A phenylalanine flanked by aliphatic side chains and a rim of acidic residues marks the binding site on this target, a glutaredoxin-like domain from Aliicoccus persicus. All structures and outcomes here are computed, so experiments might tell a different story.

Target sequence: MKLNFYTRNNCMNCDDGEIQLALALEDYPDVIVEKIDIDTSDALLQKYMLEVPVVEHRGKVIQYGQIDFVTILEYVEKNI

Starting 92-residue minibinder: SELDEEIEAKIKAIKRLAKELMSQGISPEDREEIRLIARILYNIKQEYKKREENSEASLRILRRLKYLFYQLEKLEKKVELYSSSSSSSSSQ

Co-folded model of the target and the binder:
Amino acid sequence: MKLNFYTRNNCMNCDDGEIQLALALEDYPDVIVEKIDIDTSDALLQKYMLEVPVVEHRGKVIQYGQIDFVTILEYVEKNI
Amino acid sequence: SELDEEIEAKIKAIKRLAKELMSQGISPEDREEIRLIARILYNIKQEYKKREENSEASLRILRRLKYLFYQLEKLEKKVELYSSSSSSSSSQ
Repeated sequence: MKLNFYTRNNCMNCDDGEIQLALALEDYPDVIVEKIDIDTSDALLQKYMLEVPVVEHRGKVIQYGQIDFVTILEYVEKNI
Repeated sequence: SELDEEIEAKIKAIKRLAKELMSQGISPEDREEIRLIARILYNIKQEYKKREENSEASLRILRRLKYLFYQLEKLEKKVELYSSSSSSSSSQ
């Protein structure tokens, strides 16, 4: 299972989201997180600038904005 | 060690209670409090990984974990009372 994590620098919710994601996945070492900095691409900025942080799986948004580890953990438990 | 076992047990207890509370229909303010507790827990876990192996450092970590768990228990009682009052017309 691979999750995409869209984030940017100087974003408090993004920093919090990364912590929540790490807590959710600590018992699932086989889950890979691809961290994607949206500031590297104008296309990514246009798509995600107002929504970051975003956690996606297979193009489906699991959670955005205020990430909590429970929501992520429940998704992983059901879909792994 | 005995302290390490207690630390790890308390970490698990905090995560379990936080998960249980989040699964209930709690207010946005209470959800944010749990997110803050999770952030503090993560920072304590990083300190635990980097700690010098001595009882003083482990005791400081354990005290902070006990405080976090206490905060979750207070929130649990608040959520319980909130649910009860919304469904009951009489209470003490």

The binder's first helix lies against target F69 and V70, with lysines reaching target E26 and E77. Its second helix meets target D16, I19, Q20 and E26 and the Q66 to D68 loop. Each round edits the best design so far and is compared with it.

Round 1. What do M22R in the first helix and A38N in the second do?

Result: The pair is expected to hurt. M22 lay against target D68 and V70, and A38 against target F69, but the variant cannot be placed reliably. Larger polar groups may suit this greasy patch poorly.

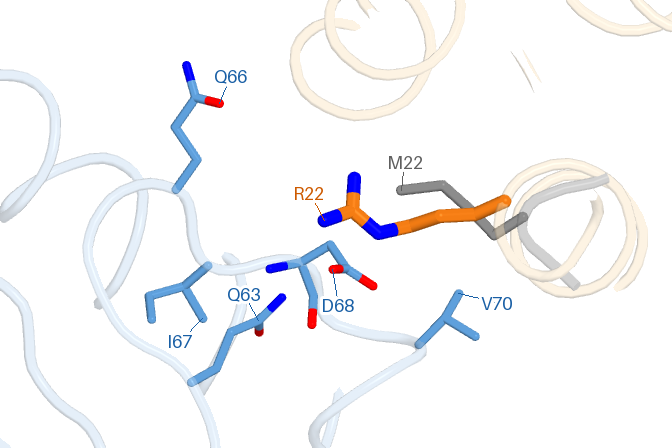
M22R on the earlier pose near target D68 and V70, with the old side chain gray, the new one orange and target residues blue. Each close-up shows one of several predicted models, with close polar atoms joined by dashes; only those that persist from model to model count as bonds in the text.

Round 2. What about A38G alone?

Result: It is superior by the score and is carried forward. Alanine's methyl group rested on target F69, whereas glycine only grazes target Q20, L23 and F69. Binder K45 gains packing against target E26, while M22 loses target D68. Removing the methyl may let the helix settle more comfortably.

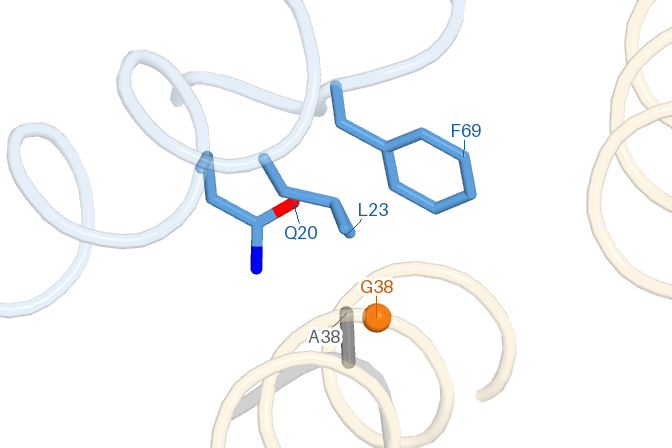
A38G beside target Q20, L23 and F69.

Round 3. How does K15N, in the first helix, fare?

Result: It is predicted to weaken binding sharply. The lysine formed salt bridges with target E26 and D27, and without it no dependable pose emerges. Short, neutral asparagine probably cannot replace that reach and charge.

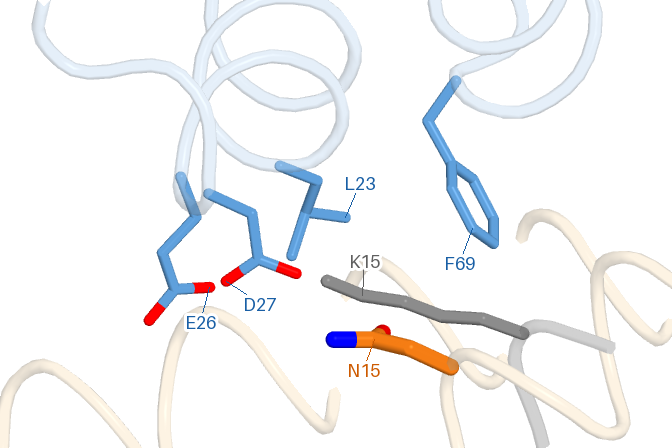
K15N beside target L23, E26, D27 and F69.

Round 4. What follows from K19V and R39Y, one on each helix?

Result: The predicted effect is negative. Valine touches target V70 and E74 but gives up the salt bridge to target E77. Tyrosine rests on target I19, which arginine only brushed. Either edit could be responsible.

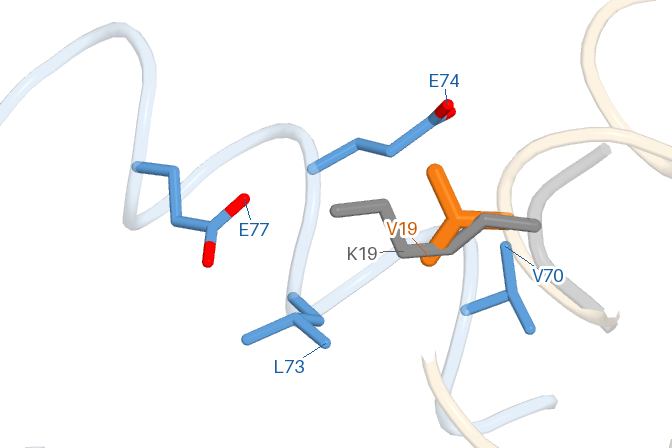
K19V near target V70, L73, E74 and E77.

Round 5. What happens with K15E and R35I?

Result: They are predicted to destabilize the complex greatly, leaving its arrangement uncertain. Glutamate would face the acidic target E26 and D27, probably repelling them. Isoleucine replaces a second-helix arginine that paired with target D16 and lay along the target's loop.

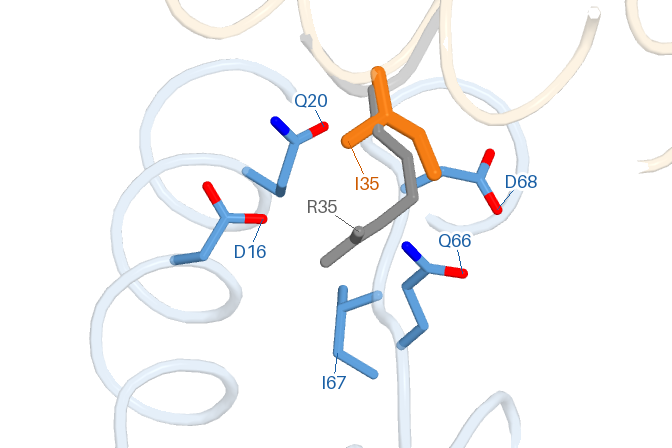
R35I near target D16, Q20 and Q66 to D68.

Round 6. And R35Y by itself?

Result: This design is far inferior by the score and has no trustworthy pose. Tyrosine cannot reproduce arginine's salt bridge to target D16, and its hydroxyl-tipped ring may fit poorly between target Q20 and the loop.

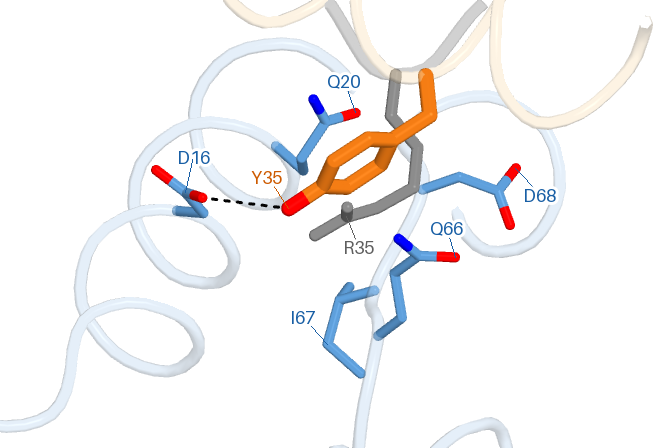
R35Y with target D16, Q20 and Q66 to D68.

Round 7. What do K15Y and L41Q bring?

Result: They are expected to hurt badly. The edits remove the charge facing target E26 and D27 and put a polar amide where second-helix leucine covered target L23. Both losses could matter, though the new contacts cannot be read reliably.

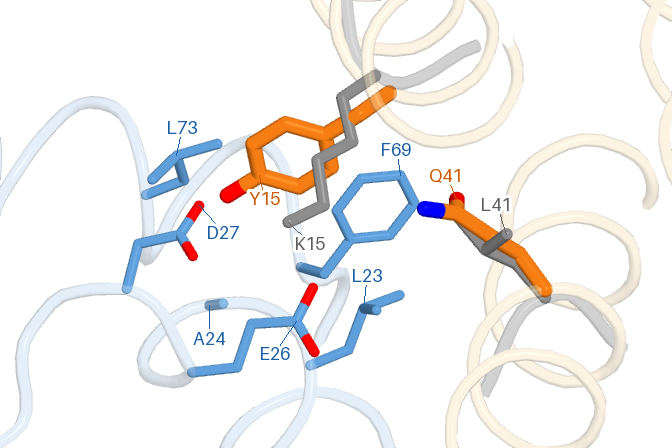
K15Y and L41Q on the earlier pose, near target L23, E26 and D27.

Round 8. How does the first helix take A18S and M22I?

Result: Binding is predicted to weaken. Serine sits against target F69, which alanine only skimmed, and isoleucine keeps methionine's contact with target V70. Binder R31 even gains a hydrogen bond to target T71, so the contacts do not explain the decline.

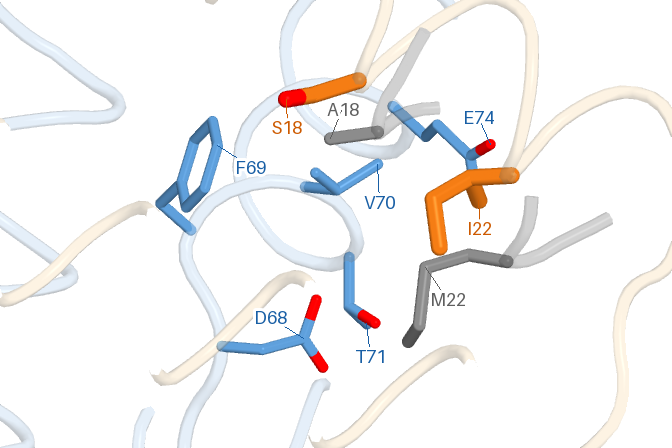
M22I and A18S near target F69, V70 and T71.

Round 9. What comes of K19D with Y42L?

Result: The predicted effect is strongly negative, with no clear binding geometry. Aspartate puts a negative charge where lysine paired with target E77, plausibly causing repulsion. Leucine replaces a second-helix ring that covered target I19 and A22.

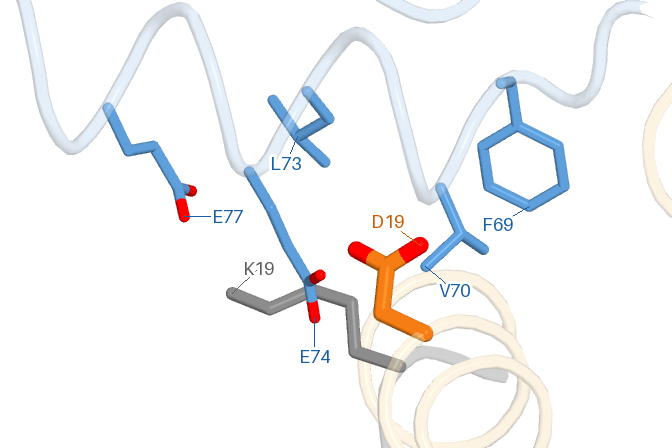
K19D on the earlier pose, near target V70, E74 and E77.

Round 10. Where do K10E and R39M lead?

Result: The pair is predicted to stabilize the complex, and both edits are kept. Methionine lies against target D16, I19 and Q20, which arginine had only grazed, although binder Y42 loses target A22. First-helix position 10 has no steady target contact before or after. Methionine's flexible, nonpolar chain offers a plausible explanation, but its effect is not isolated.

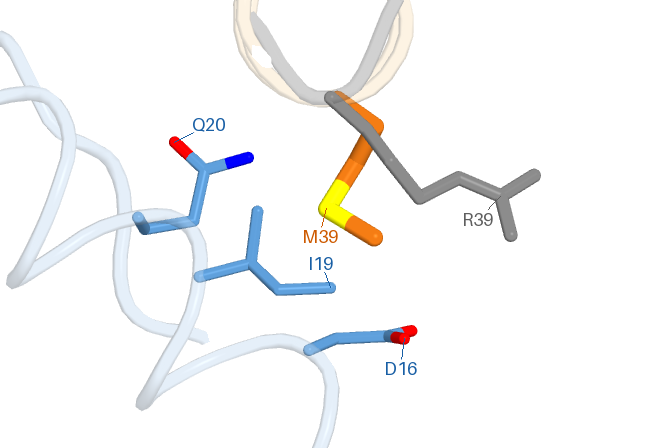
R39M beside target D16, I19 and Q20.

Round 11. What if A18E, E32S, L41A and K45L arrive together?

Result: A large loss of binding is predicted, and the binder's placement becomes uncertain. A charge appears near target F69, the side chain covering target L23 shrinks, and K45's salt bridge to target E26 is removed. Binder E32 had scarcely reached target Q66. The blame cannot be divided.

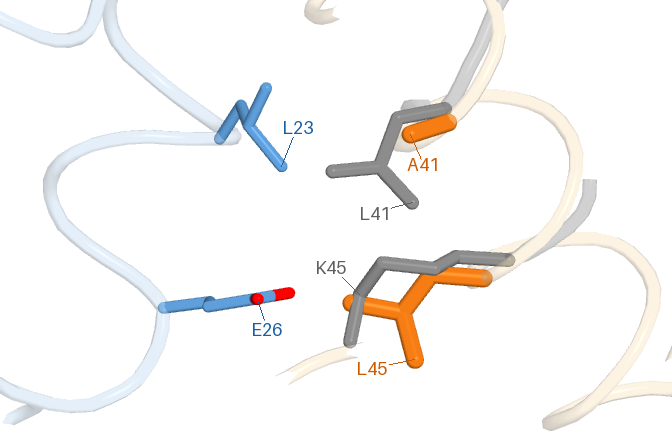
K45L and L41A on the earlier pose, near target L23 and E26.

Round 12. How about K19R, E32Q, R35K and L41I?

Result: The combination is inferior by the score. R19 adds a salt bridge to target E74, and Q32 still only brushes target Q66. K35 hydrogen-bonds to that glutamine but loses target D16, I67 and D68. I41 hardly reaches target L23, and binder K15 loses its bridge to target D27. Even chemically similar replacements can rearrange an interface.

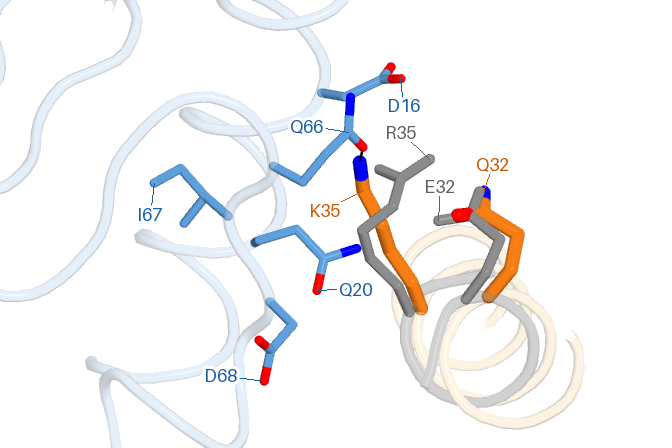
R35K and E32Q near target D16, Q20 and Q66 to D68.

Round 13. What is the effect of K15L, E32K, R35Y and M39L?

Result: They are expected to hurt severely, and no convincing pose is found. The salt bridges from K15 to target E26 and D27 and from R35 to target D16 become impossible, while leucine replaces the methionine covering target I19. R35Y already fared poorly alone, so it probably contributes.

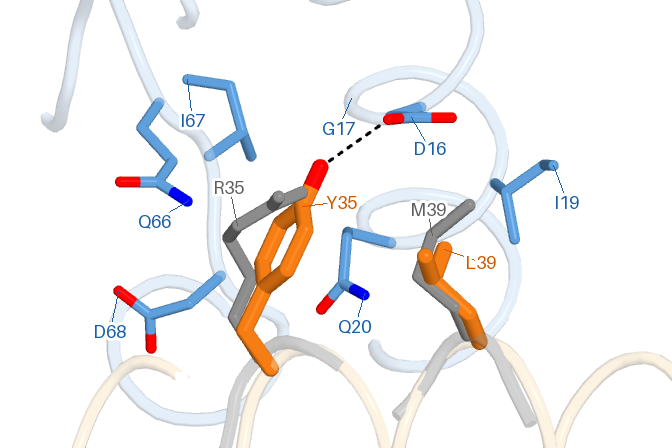
R35Y and M39L near target D16, I19, Q20 and I67.

Round 14. How do A18W and K45V play out?

Result: The complex is predicted to be much less stable, with its geometry unresolved. Tryptophan may be too bulky for alanine's place beside target F69 and V70. Valine, on the second helix, cannot keep lysine's salt bridge to target E26.

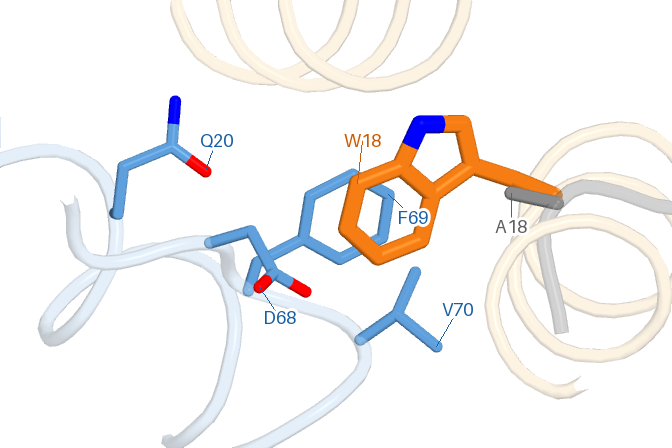
A18W on the earlier pose, near target F69 and V70.

Round 15. What does E32M do alongside R35K?

Result: The design is far inferior by the score. Methionine, like glutamate, only skims target Q66. Lysine keeps target Q20 but again trades target D16, I67 and D68 for a hydrogen bond to Q66. These contacts do not explain why the drop exceeds that of round 12.

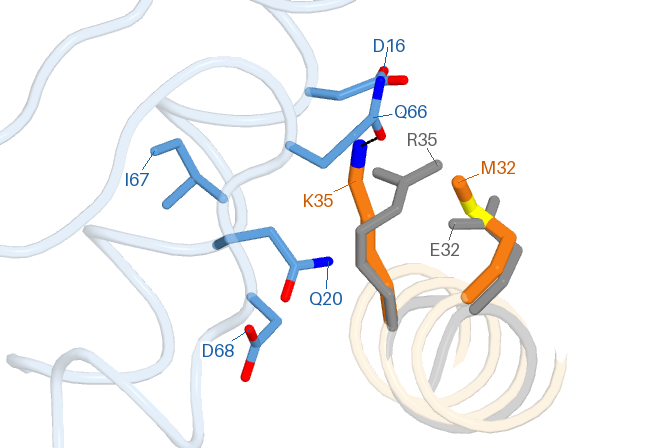
R35K and E32M near target D16, Q20 and Q66 to D68.

Round 16. What changes with E10Q and Y42F?

Result: The predicted effect is negative. Position 10 still makes no steady target contact, and phenylalanine rests on target I19 just as tyrosine did. A charge and a hydroxyl are gone, but the contacts reveal no cause.

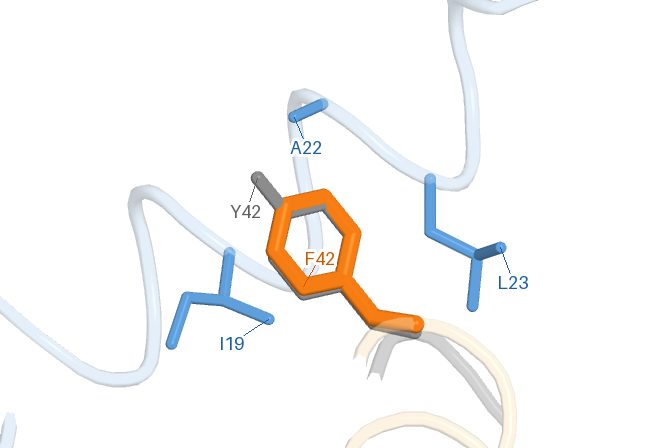
Y42F beside target I19, A22 and L23.

Round 17. What happens with K19L, D30A, R35F and K45V?

Result: They are predicted to strengthen binding greatly, and all four are kept. L19 gives up the bridge to target E77 and lies across target V70, L73 and E74. F35 loses arginine's salt bridge but nestles against target D16, Q20 and the loop, retaining the backbone hydrogen bond to Q20. Position 30 has no steady target contact either way.

V45 scarcely reaches target E26, but binder K49 now pairs with it. Binder K15 and A18 gain packing against target L23 and F69, respectively. Broader nonpolar contact may outweigh the lost charges, though no single edit can take the credit. The contrast with R35Y could reflect tyrosine's hydroxyl or the accompanying edits.

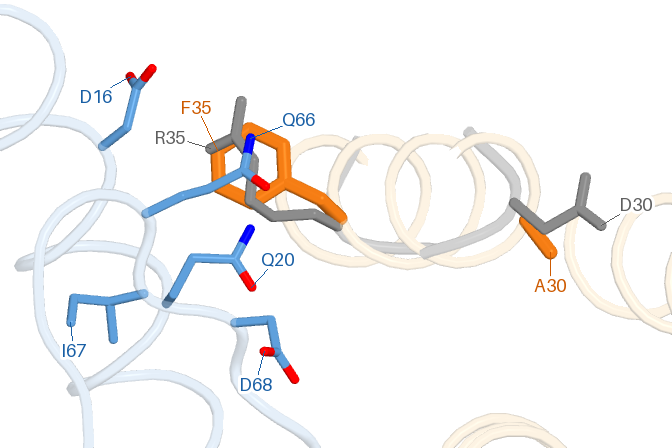
R35F and D30A with target D16, Q20 and Q66 to D68.

Round 18. What do K15E, E32F, Y42F and K49A do?

Result: They are predicted to destabilize the complex markedly, and no reliable pose remains. K15 and K49 supplied the salt bridges to the target's E26 and D27 patch, E32 hydrogen-bonded to target Q66, and Y42 covered target I19. Reversing one charge and removing the other at that acidic patch probably contributes.

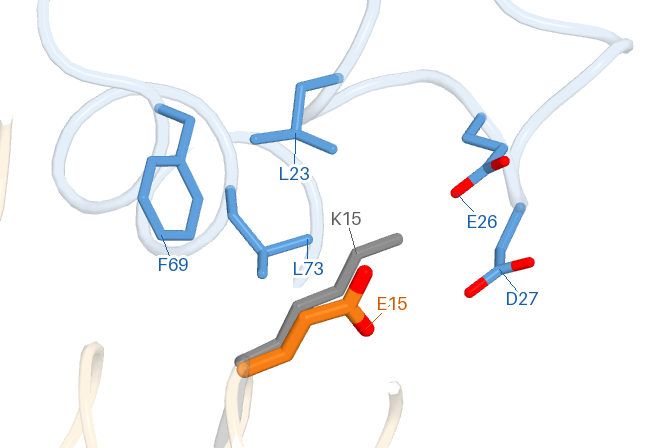
K15E on the earlier pose, near target L23, E26 and D27.

The best design overall comes from round 17 and is far superior to the start by the score. It carries K10E, K19L, D30A, R35F, A38G, R39M and K45V, and its interface is predicted with confidence.

Final sequence: SELDEEIEAEIKAIKRLALELMSQGISPEAREEIFLIGMILYNIVQEYKKREENSEASLRILRRLKYLFYQLEKLEKKVELYSSSSSSSSSQ

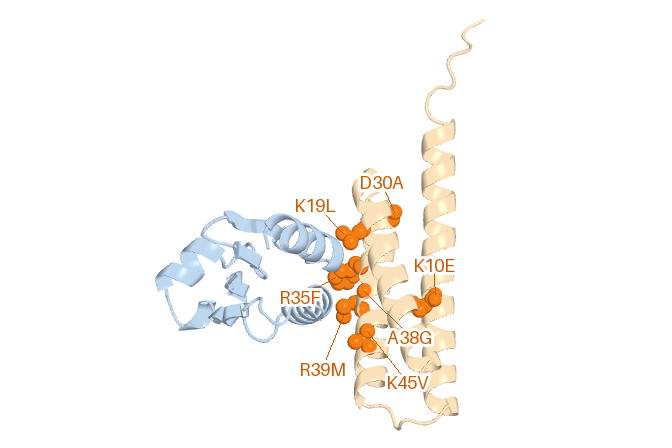
The final complex, with the target pale blue, the binder pale orange and side chains that differ from the start as orange spheres.

The predictions favor a binder with a nonpolar center and lysines at its edge: K15 reaching target E26 and D27, and K49 sharing E26. On the first helix, small A18 meets target F69, while L19 and M22 cover target V70. On the second, they favor glycine at 38, the only gain isolated by a single edit. In combination, they favor F35 against the target's loop and M39 across target D16, I19 and Q20, with L41 on target L23, Y42 on target I19 and E32 hydrogen-bonding to target Q66.

The predictions argue against replacing K15 or putting tyrosine at 35. More tentatively, since these edits came with others, they disfavor lysine or isoleucine at 35, bulk or charge at 18, an acid at 19, and larger polar side chains at 22 and 38.